# A nanobody against a Shewanella DUF2057 family protein

The starting design was a nanobody that lay across strands and loops of a DUF2057 family protein from Shewanella, using all three CDRs and part of its framework.

Target sequence: MKSTIRFFTAITMSLATLGAHAATLTVGDNLMIESVNGKVVENQPATLGEGTHLVELRFSDRYYTNAGSSGTWVQSAPLFTQVTVTQNEVLQLATPELKTEADARQYVKQPRVLVSSDTGRNEQLQLNTQAQLMTQLLTRS

Starting nanobody: QVQLVESGGGLVQAGGSLRLSCAASGSTYRIQEMGWYRQAPGKQRELVAAIRKSGRTNYADSVKGRFTLSRDNAKNTVYLQMNSLKPEDTAVYYCNVDTFGDYWGQGTQVTVSS

Here is the predicted structure of the unmutated complex.
């Protein structure tokens, strides 16, 4: 008996054209780009064709609560969001300011990023876990 | 999968300076933080300084104003400039790299004579 559960892996992501007019994506110091459209990223900036991309991120930062301490890491699961770019756009994703370990632990419960770009965009995107993303895909259709 | 090459330790008189370096190679994209710890005989290993890709740094209180940590992201190398050295700075200094797990250098001896 074959498993009938299948995830939509590529359908909502447009096939981005690659070329001299690609957009670039960077993220703030406490974020890492893990993949774009399921393709592993091993460097920043990531180069994106015009269109919509599924971007996988991780949050990771270290908080020093006492002088001389080694500090404490706060890290997220893999997080996903759809990012739409235009030709030659220079885009950056950043967290809100997170000053303390408590701020960071609260942040990872409902993570989001601030989007800025050279075109003047200033917006916020919700980040979703894999489970949340899967739930959205299954309930939308 | 990360290899660390440390250099720059040695013997120096109190008030002198040393510069330590640590170069990371291998799977370096996921390196979040690089820095230095030190351990004197009979004491616990303690943080000296750590730096992120952005240049954001954290220093132990005992070294603030005397030590400067810098990072060359293209070479995945950190430099610890140690000025105004004191006998209490005598320790083995360990390079540390964090990538969702720790990598440690073999350590380099720094000895500050009075």
């Amino acid at each position: 008996m074959k498993s009938t559960i299948r995830f939509f892996t590529a359908i909502t992501m447009s096939l981005a054209t690659l070329g001299a007019h690609a957009a670039t994506l960077t993220v703030g110091d406490n974020l890492m780009i893990e993949s774009v459209n399921g393709k592993v990223v091993e460097n920043q900036p990531a180069t994106l064709g015009e269109g919509t991309h599924l971007v996988e991120l991780r949050f990771s930062d270290r908080y020093y609560t006492n002088a001389g301490s080694s500090g404490t890491w706060v890290q997220s699961a893999p997080l996903f969001t759809q990012v739409t770019v235009t030709q030659n756009e220079v885009l950056q994703l950043a967290t809100p300011e997170l000053k303390t370990e408590a701020d960071a632990r609260q942040y990872v419960k409902q993570p989001r990023v601030l989007v800025s770009s050279d075109t003047g965009r200033n917006e916020q995107l919700q980040l979703n876990t894999q489970a949340q993303l899967m739930t959205q895909l299954l309930t939308r259709s | 999968q990360v290899q660390l090459v440390e250099s720059g330790g040695g013997l120096v008189q109190a008030g002198g300076s040393l510069r330590l370096s640590c170069a990371a190679s291998g799977s370096t994209y996921r390196i979040q933080e690089m820095g230095w710890y030190r351990q004197a005989p009979g004491k616990q290993r303690e943080l000296v300084a750590a730096i992120r890709k952005s240049g954001r740094t954290n220093y132990a209180d005992s070294v603030k104003g005397r030590f400067t940590l810098s990072r060359d992201n293209a070479k995945n190398t950190v430099y610890l400039q140690m000025n105004s050295l004191k006998p209490e700075d005598t320790a083995v200094y360990y390079c540390n790299v964090d990538t969702f797990g720790d990598y440690w250098g073999q350590g380099t001896q720094v000895t500050v004579s009075s």

Numbering runs sequentially along each chain, not by an antibody scheme. In CDR1, Y29, R30 and Q32 gathered around target M32. In CDR2, R52 and R56 paired with target D29 and D61. In CDR3, D98 rested against target W73, and F100 against target R58, S60 and Q75.

All structures and outcomes here are computed, so each verdict reflects a predicted interface rather than a measured affinity. Each mutant was made from the template, the best design up to that point.

## R52->H and R56->Y

The first mutant combined R52->H and R56->Y in CDR2, and ranked worse than the starting design. The new rings found target W73 and Y64, respectively, but both arginines' salt bridges to target D29 and D61 were gone. Aromatic contact seemed a poor exchange for charge pairing.

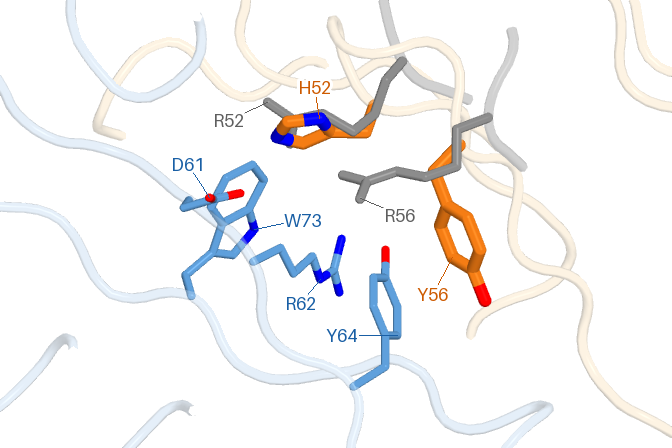
R52->H and R56->Y near target D61, R62, Y64 and W73, with the old binder laid onto the new pose, old side chains gray, new ones orange and target residues blue. Each close-up shows one of several predicted models, with close polar atoms joined by dashes; the text counts only contacts that most of the models share.

## R30->F

R30->F in CDR1 was expected to hurt. Phenylalanine kept the contact with target M32 but could not replace the salt bridge to target E34, a loss that probably outweighed the contacts gained elsewhere.

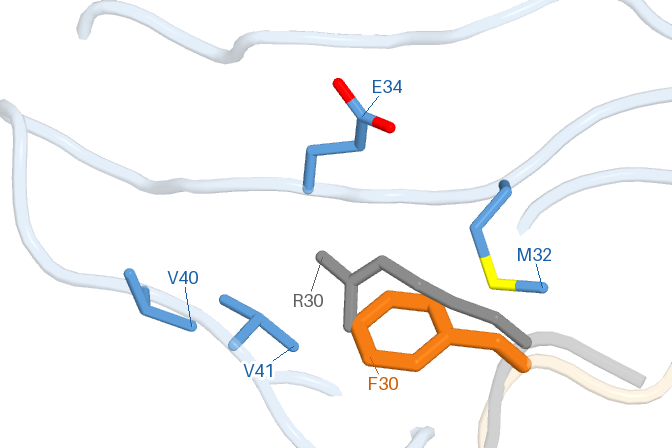
R30->F beside target M32, E34, V40 and V41.

## R52->N

R52->N was predicted to destabilize the complex. The pose shifted, and asparagine hydrogen-bonded to target D61 and the backbone of target R62 in place of the old salt bridges. With binder R56 still present, this suggested that the arginine at 52 mattered in its own right.

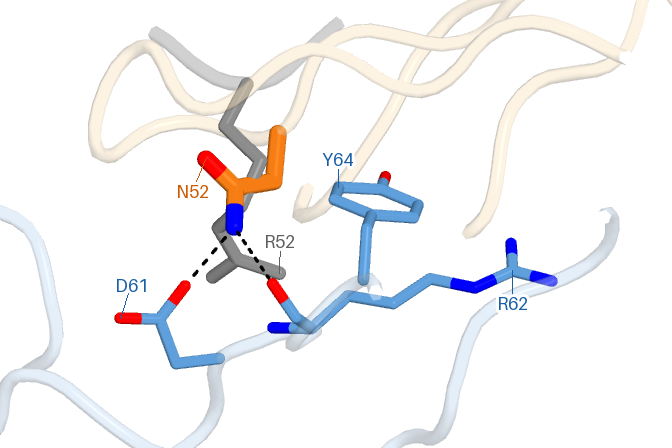
R52->N near target D61, R62 and Y64, with the old binder laid onto the new pose.

## Q32->F and D98->R

Together, Q32->F in CDR1 and D98->R in CDR3 ranked better, and this mutant became the template. Where glutamine had touched target M32, phenylalanine spread across target N30, L31, M32 and S60. Arginine lay against target W73, as aspartate had. The broader packing was a plausible cause, but the two edits' contributions could not be separated here.

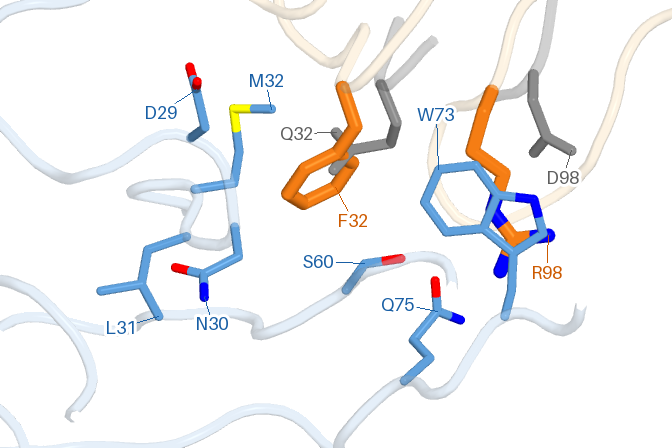
Q32->F and D98->R among target N30, L31, M32, S60 and W73.

## R52->G

R52->G was predicted to diminish binding sharply. Arginine had leaned on target D29 and paired with target D61, whereas glycine held no lasting contact. Every replacement tried at 52 lost the D61 salt bridge, pointing to a need for a long, positive side chain.

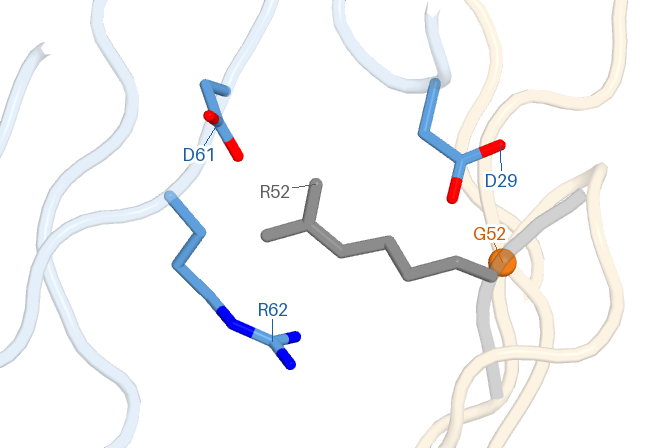
R52->G beside target D29, D61 and R62.

## F32->T

F32->T ranked far worse than the template. Threonine only grazed target M32 and W73, giving up the ring's broad coverage of target N30 through M32 and S60. A small, branched side chain apparently could not span that surface.

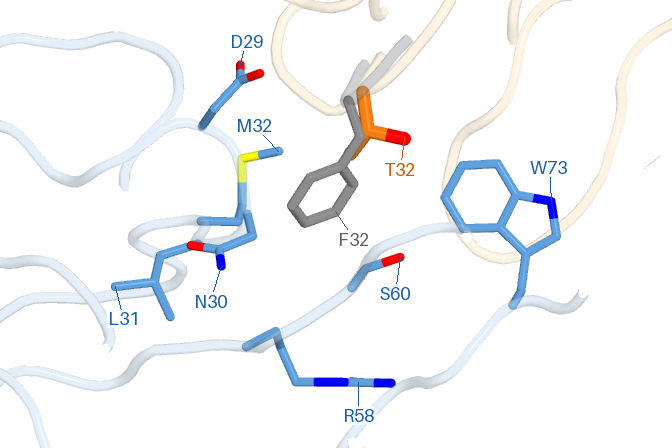
F32->T among target N30, L31, M32, S60 and W73.

## R98->Y

R98->Y was predicted to stabilize the complex and was carried forward. Tyrosine kept the contact with target W73, added packing against target S60, and hydrogen-bonded to target S60 and Q75. A ring tipped with a hydroxyl seemed well matched to a tryptophan flanked by polar residues.

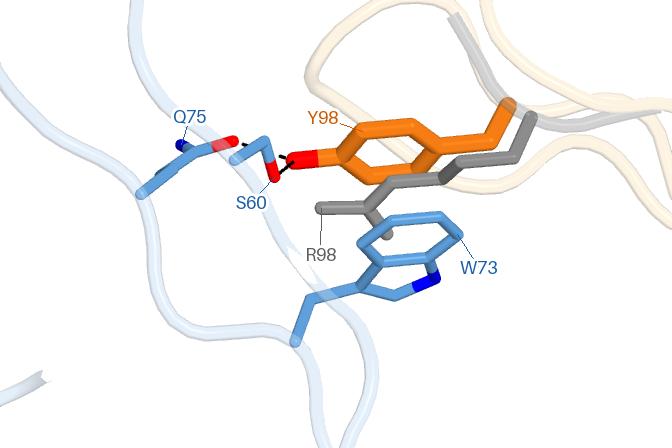
R98->Y beside target S60, W73 and Q75.

## R30->Y

R30->Y was expected to hurt badly. Tyrosine lay against target M32 and E34 and removed a close approach of like charges with target R58, but it forfeited the E34 salt bridge. Two framework backbone hydrogen bonds to the target also disappeared. As with phenylalanine, the missing charge pair was a likely cause.

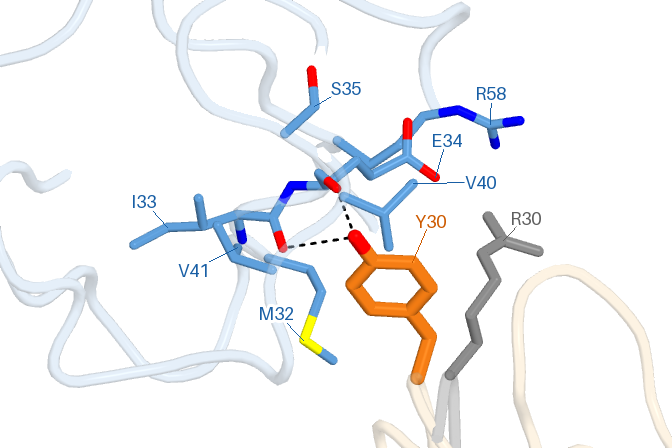
R30->Y near target M32, E34, V41 and R58.

## N96->I

The CDR3 mutant N96->I ranked far worse. Asparagine had hydrogen-bonded to target R62, while isoleucine, which cannot accept such a bond, made no persistent contact. Binder Y37 also lost its packing against R62, suggesting that a wider network around this arginine was disturbed.

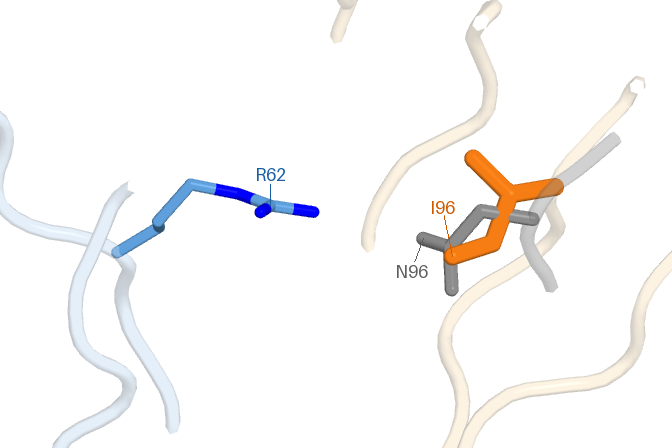
N96->I beside target R62.

## K53->L and F100->S

Pairing K53->L in CDR2 with F100->S in CDR3 was predicted to destabilize the complex severely. Leucine lost the lysine's hydrogen bond to the target L31 backbone and its contact with target M32. Serine merely brushed target Q75, where phenylalanine had covered target M32, R58 and S60. Either loss could have dominated.

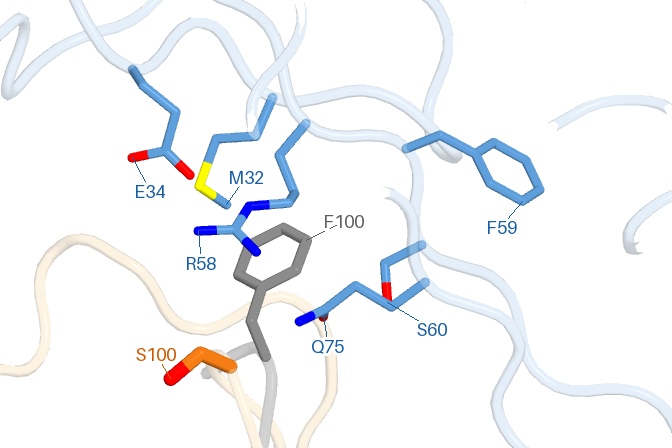
F100->S near target M32, R58, S60 and Q75.

## K53->Y

With K53->Y alone, predicted binding diminished greatly. Tyrosine still touched target M32, and it reached target N43 and Q44, hydrogen-bonding to the latter's backbone instead of that of target L31. Both replacements at 53 gave up the L31 bond and a positive charge near an acidic patch, either of which may have mattered.

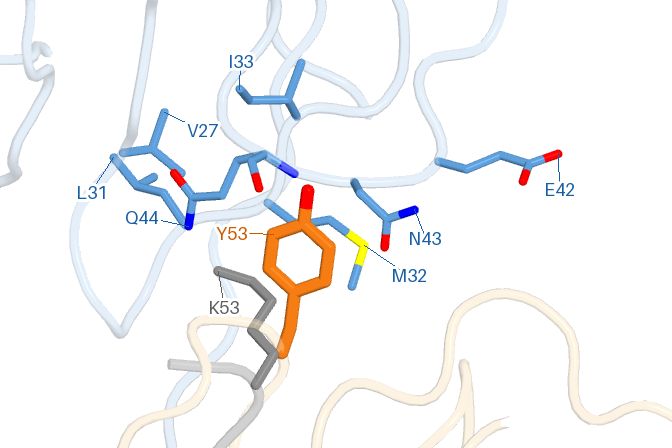
K53->Y among target L31, M32, N43 and Q44.

## Y98->H

Y98->H ranked worse. Histidine stayed against target W73 and hydrogen-bonded to it, but the bonds to target S60 and Q75 vanished. The shorter side chain probably lacked the reach of the tyrosine hydroxyl.

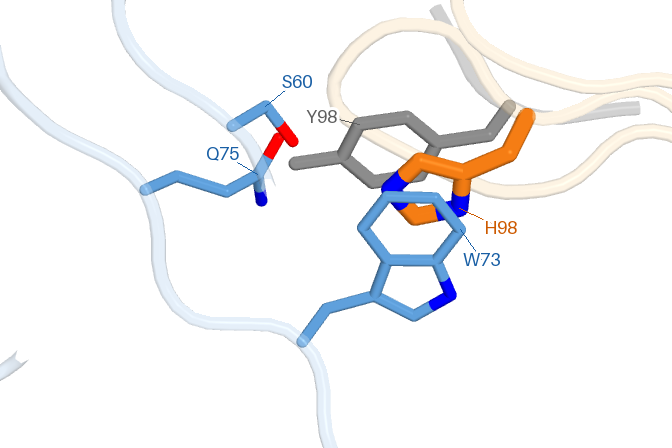
Y98->H beside target S60, W73 and Q75.

## F100->Y

F100->Y was predicted to boost binding and entered the template. The ring stayed on target R58 but exchanged target M32 and S60 for packing and a hydrogen bond with target E34. Binder R30 also engaged E34 more fully. The added hydroxyl appeared to let CDR3 and CDR1 share that glutamate.

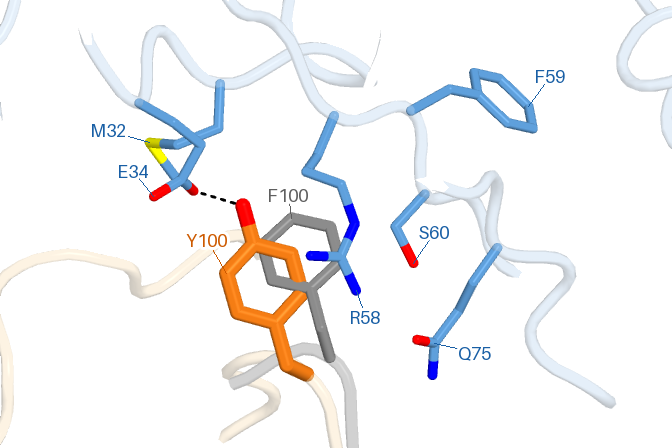
F100->Y near target M32, E34, R58 and S60.

## F32->L and Y100->N

The double mutant F32->L and Y100->N was expected to hurt considerably. Leucine retained target M32 and W73 but lost target N30, L31 and S60. Asparagine left target E34 and R58 for a hydrogen bond to target Q75. Removing both rings seemed to thin the interface, though neither edit was tested alone.

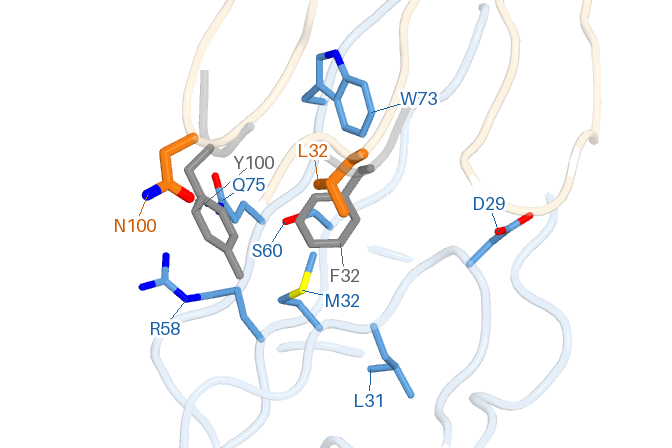
F32->L and Y100->N among target L31, M32, R58, S60, W73 and Q75.

## Y29->F

Y29->F in CDR1 left the ranking essentially unchanged, and the template kept its tyrosine. That residue had only skimmed target M32 and E42, and phenylalanine settled against E42. The hydroxyl appeared dispensable.

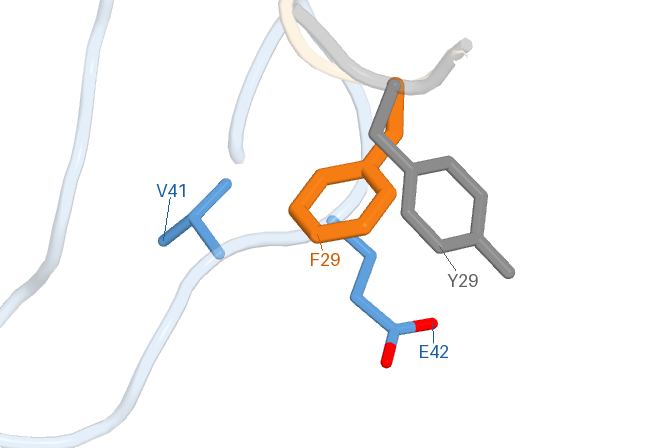
Y29->F beside target V41 and E42.

## Y29->E and F32->S

Y29->E with F32->S ranked far worse. Glutamate put a negative charge near target E42, while serine kept only faint traces of the phenylalanine's packing. Binder Y98 also lost its hold on target S60. The outcome echoed F32->T, although repulsion may have contributed.

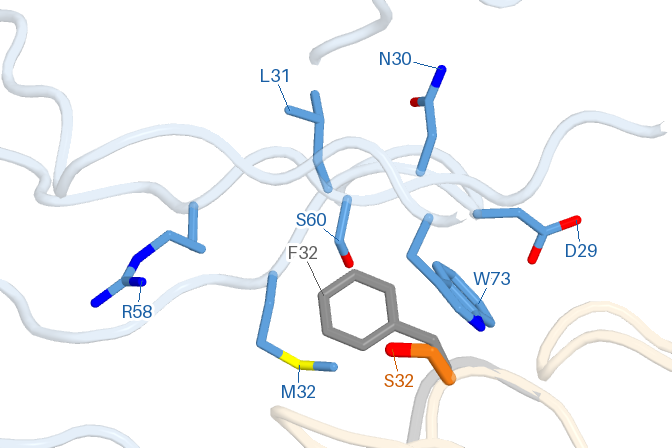
F32->S among target N30, L31, M32, S60 and W73.

## Q32->F, D98->Y and F100->Y combined

The best design was the template left by F100->Y, which also carried Q32->F and D98->Y, the latter reached by way of arginine. It ranked far better than the start, and its interface was predicted with confidence.

Final nanobody: QVQLVESGGGLVQAGGSLRLSCAASGSTYRIFEMGWYRQAPGKQRELVAAIRKSGRTNYADSVKGRFTLSRDNAKNTVYLQMNSLKPEDTAVYYCNVYTYGDYWGQGTQVTVSS

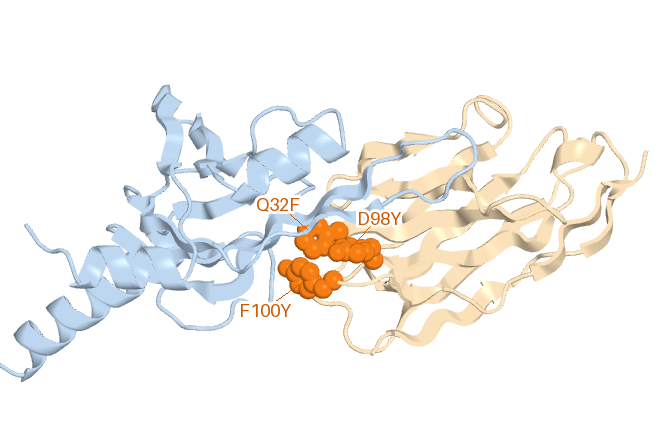
The final complex, with the target pale blue, the binder pale orange and the side chains from Q32->F, D98->Y and F100->Y as orange spheres.

## What this target wants from a binder

The predictions favored aromatic side chains over the target's strands: phenylalanine at binder position 32 to span target N30, L31, M32, S60 and W73, tyrosine at 98 to lie on target W73 and bond to target S60 and Q75, and tyrosine at 100 to cover target R58 and bond to target E34.

Around these rings, they favored positive and polar partners: binder R30 for target E34, binder R52 for target D61, binder K53 for the backbone at target G28 and L31, and binder N96 for target R62. Binder R56 paired with target D29 but was never edited alone, and binder position 29 accepted either tyrosine or phenylalanine.

They disfavored shrinking the central rings, replacing the positive residues at 30, 52 or 53 with neutral ones, and putting a hydrophobic isoleucine at 96, even where new contacts appeared in exchange.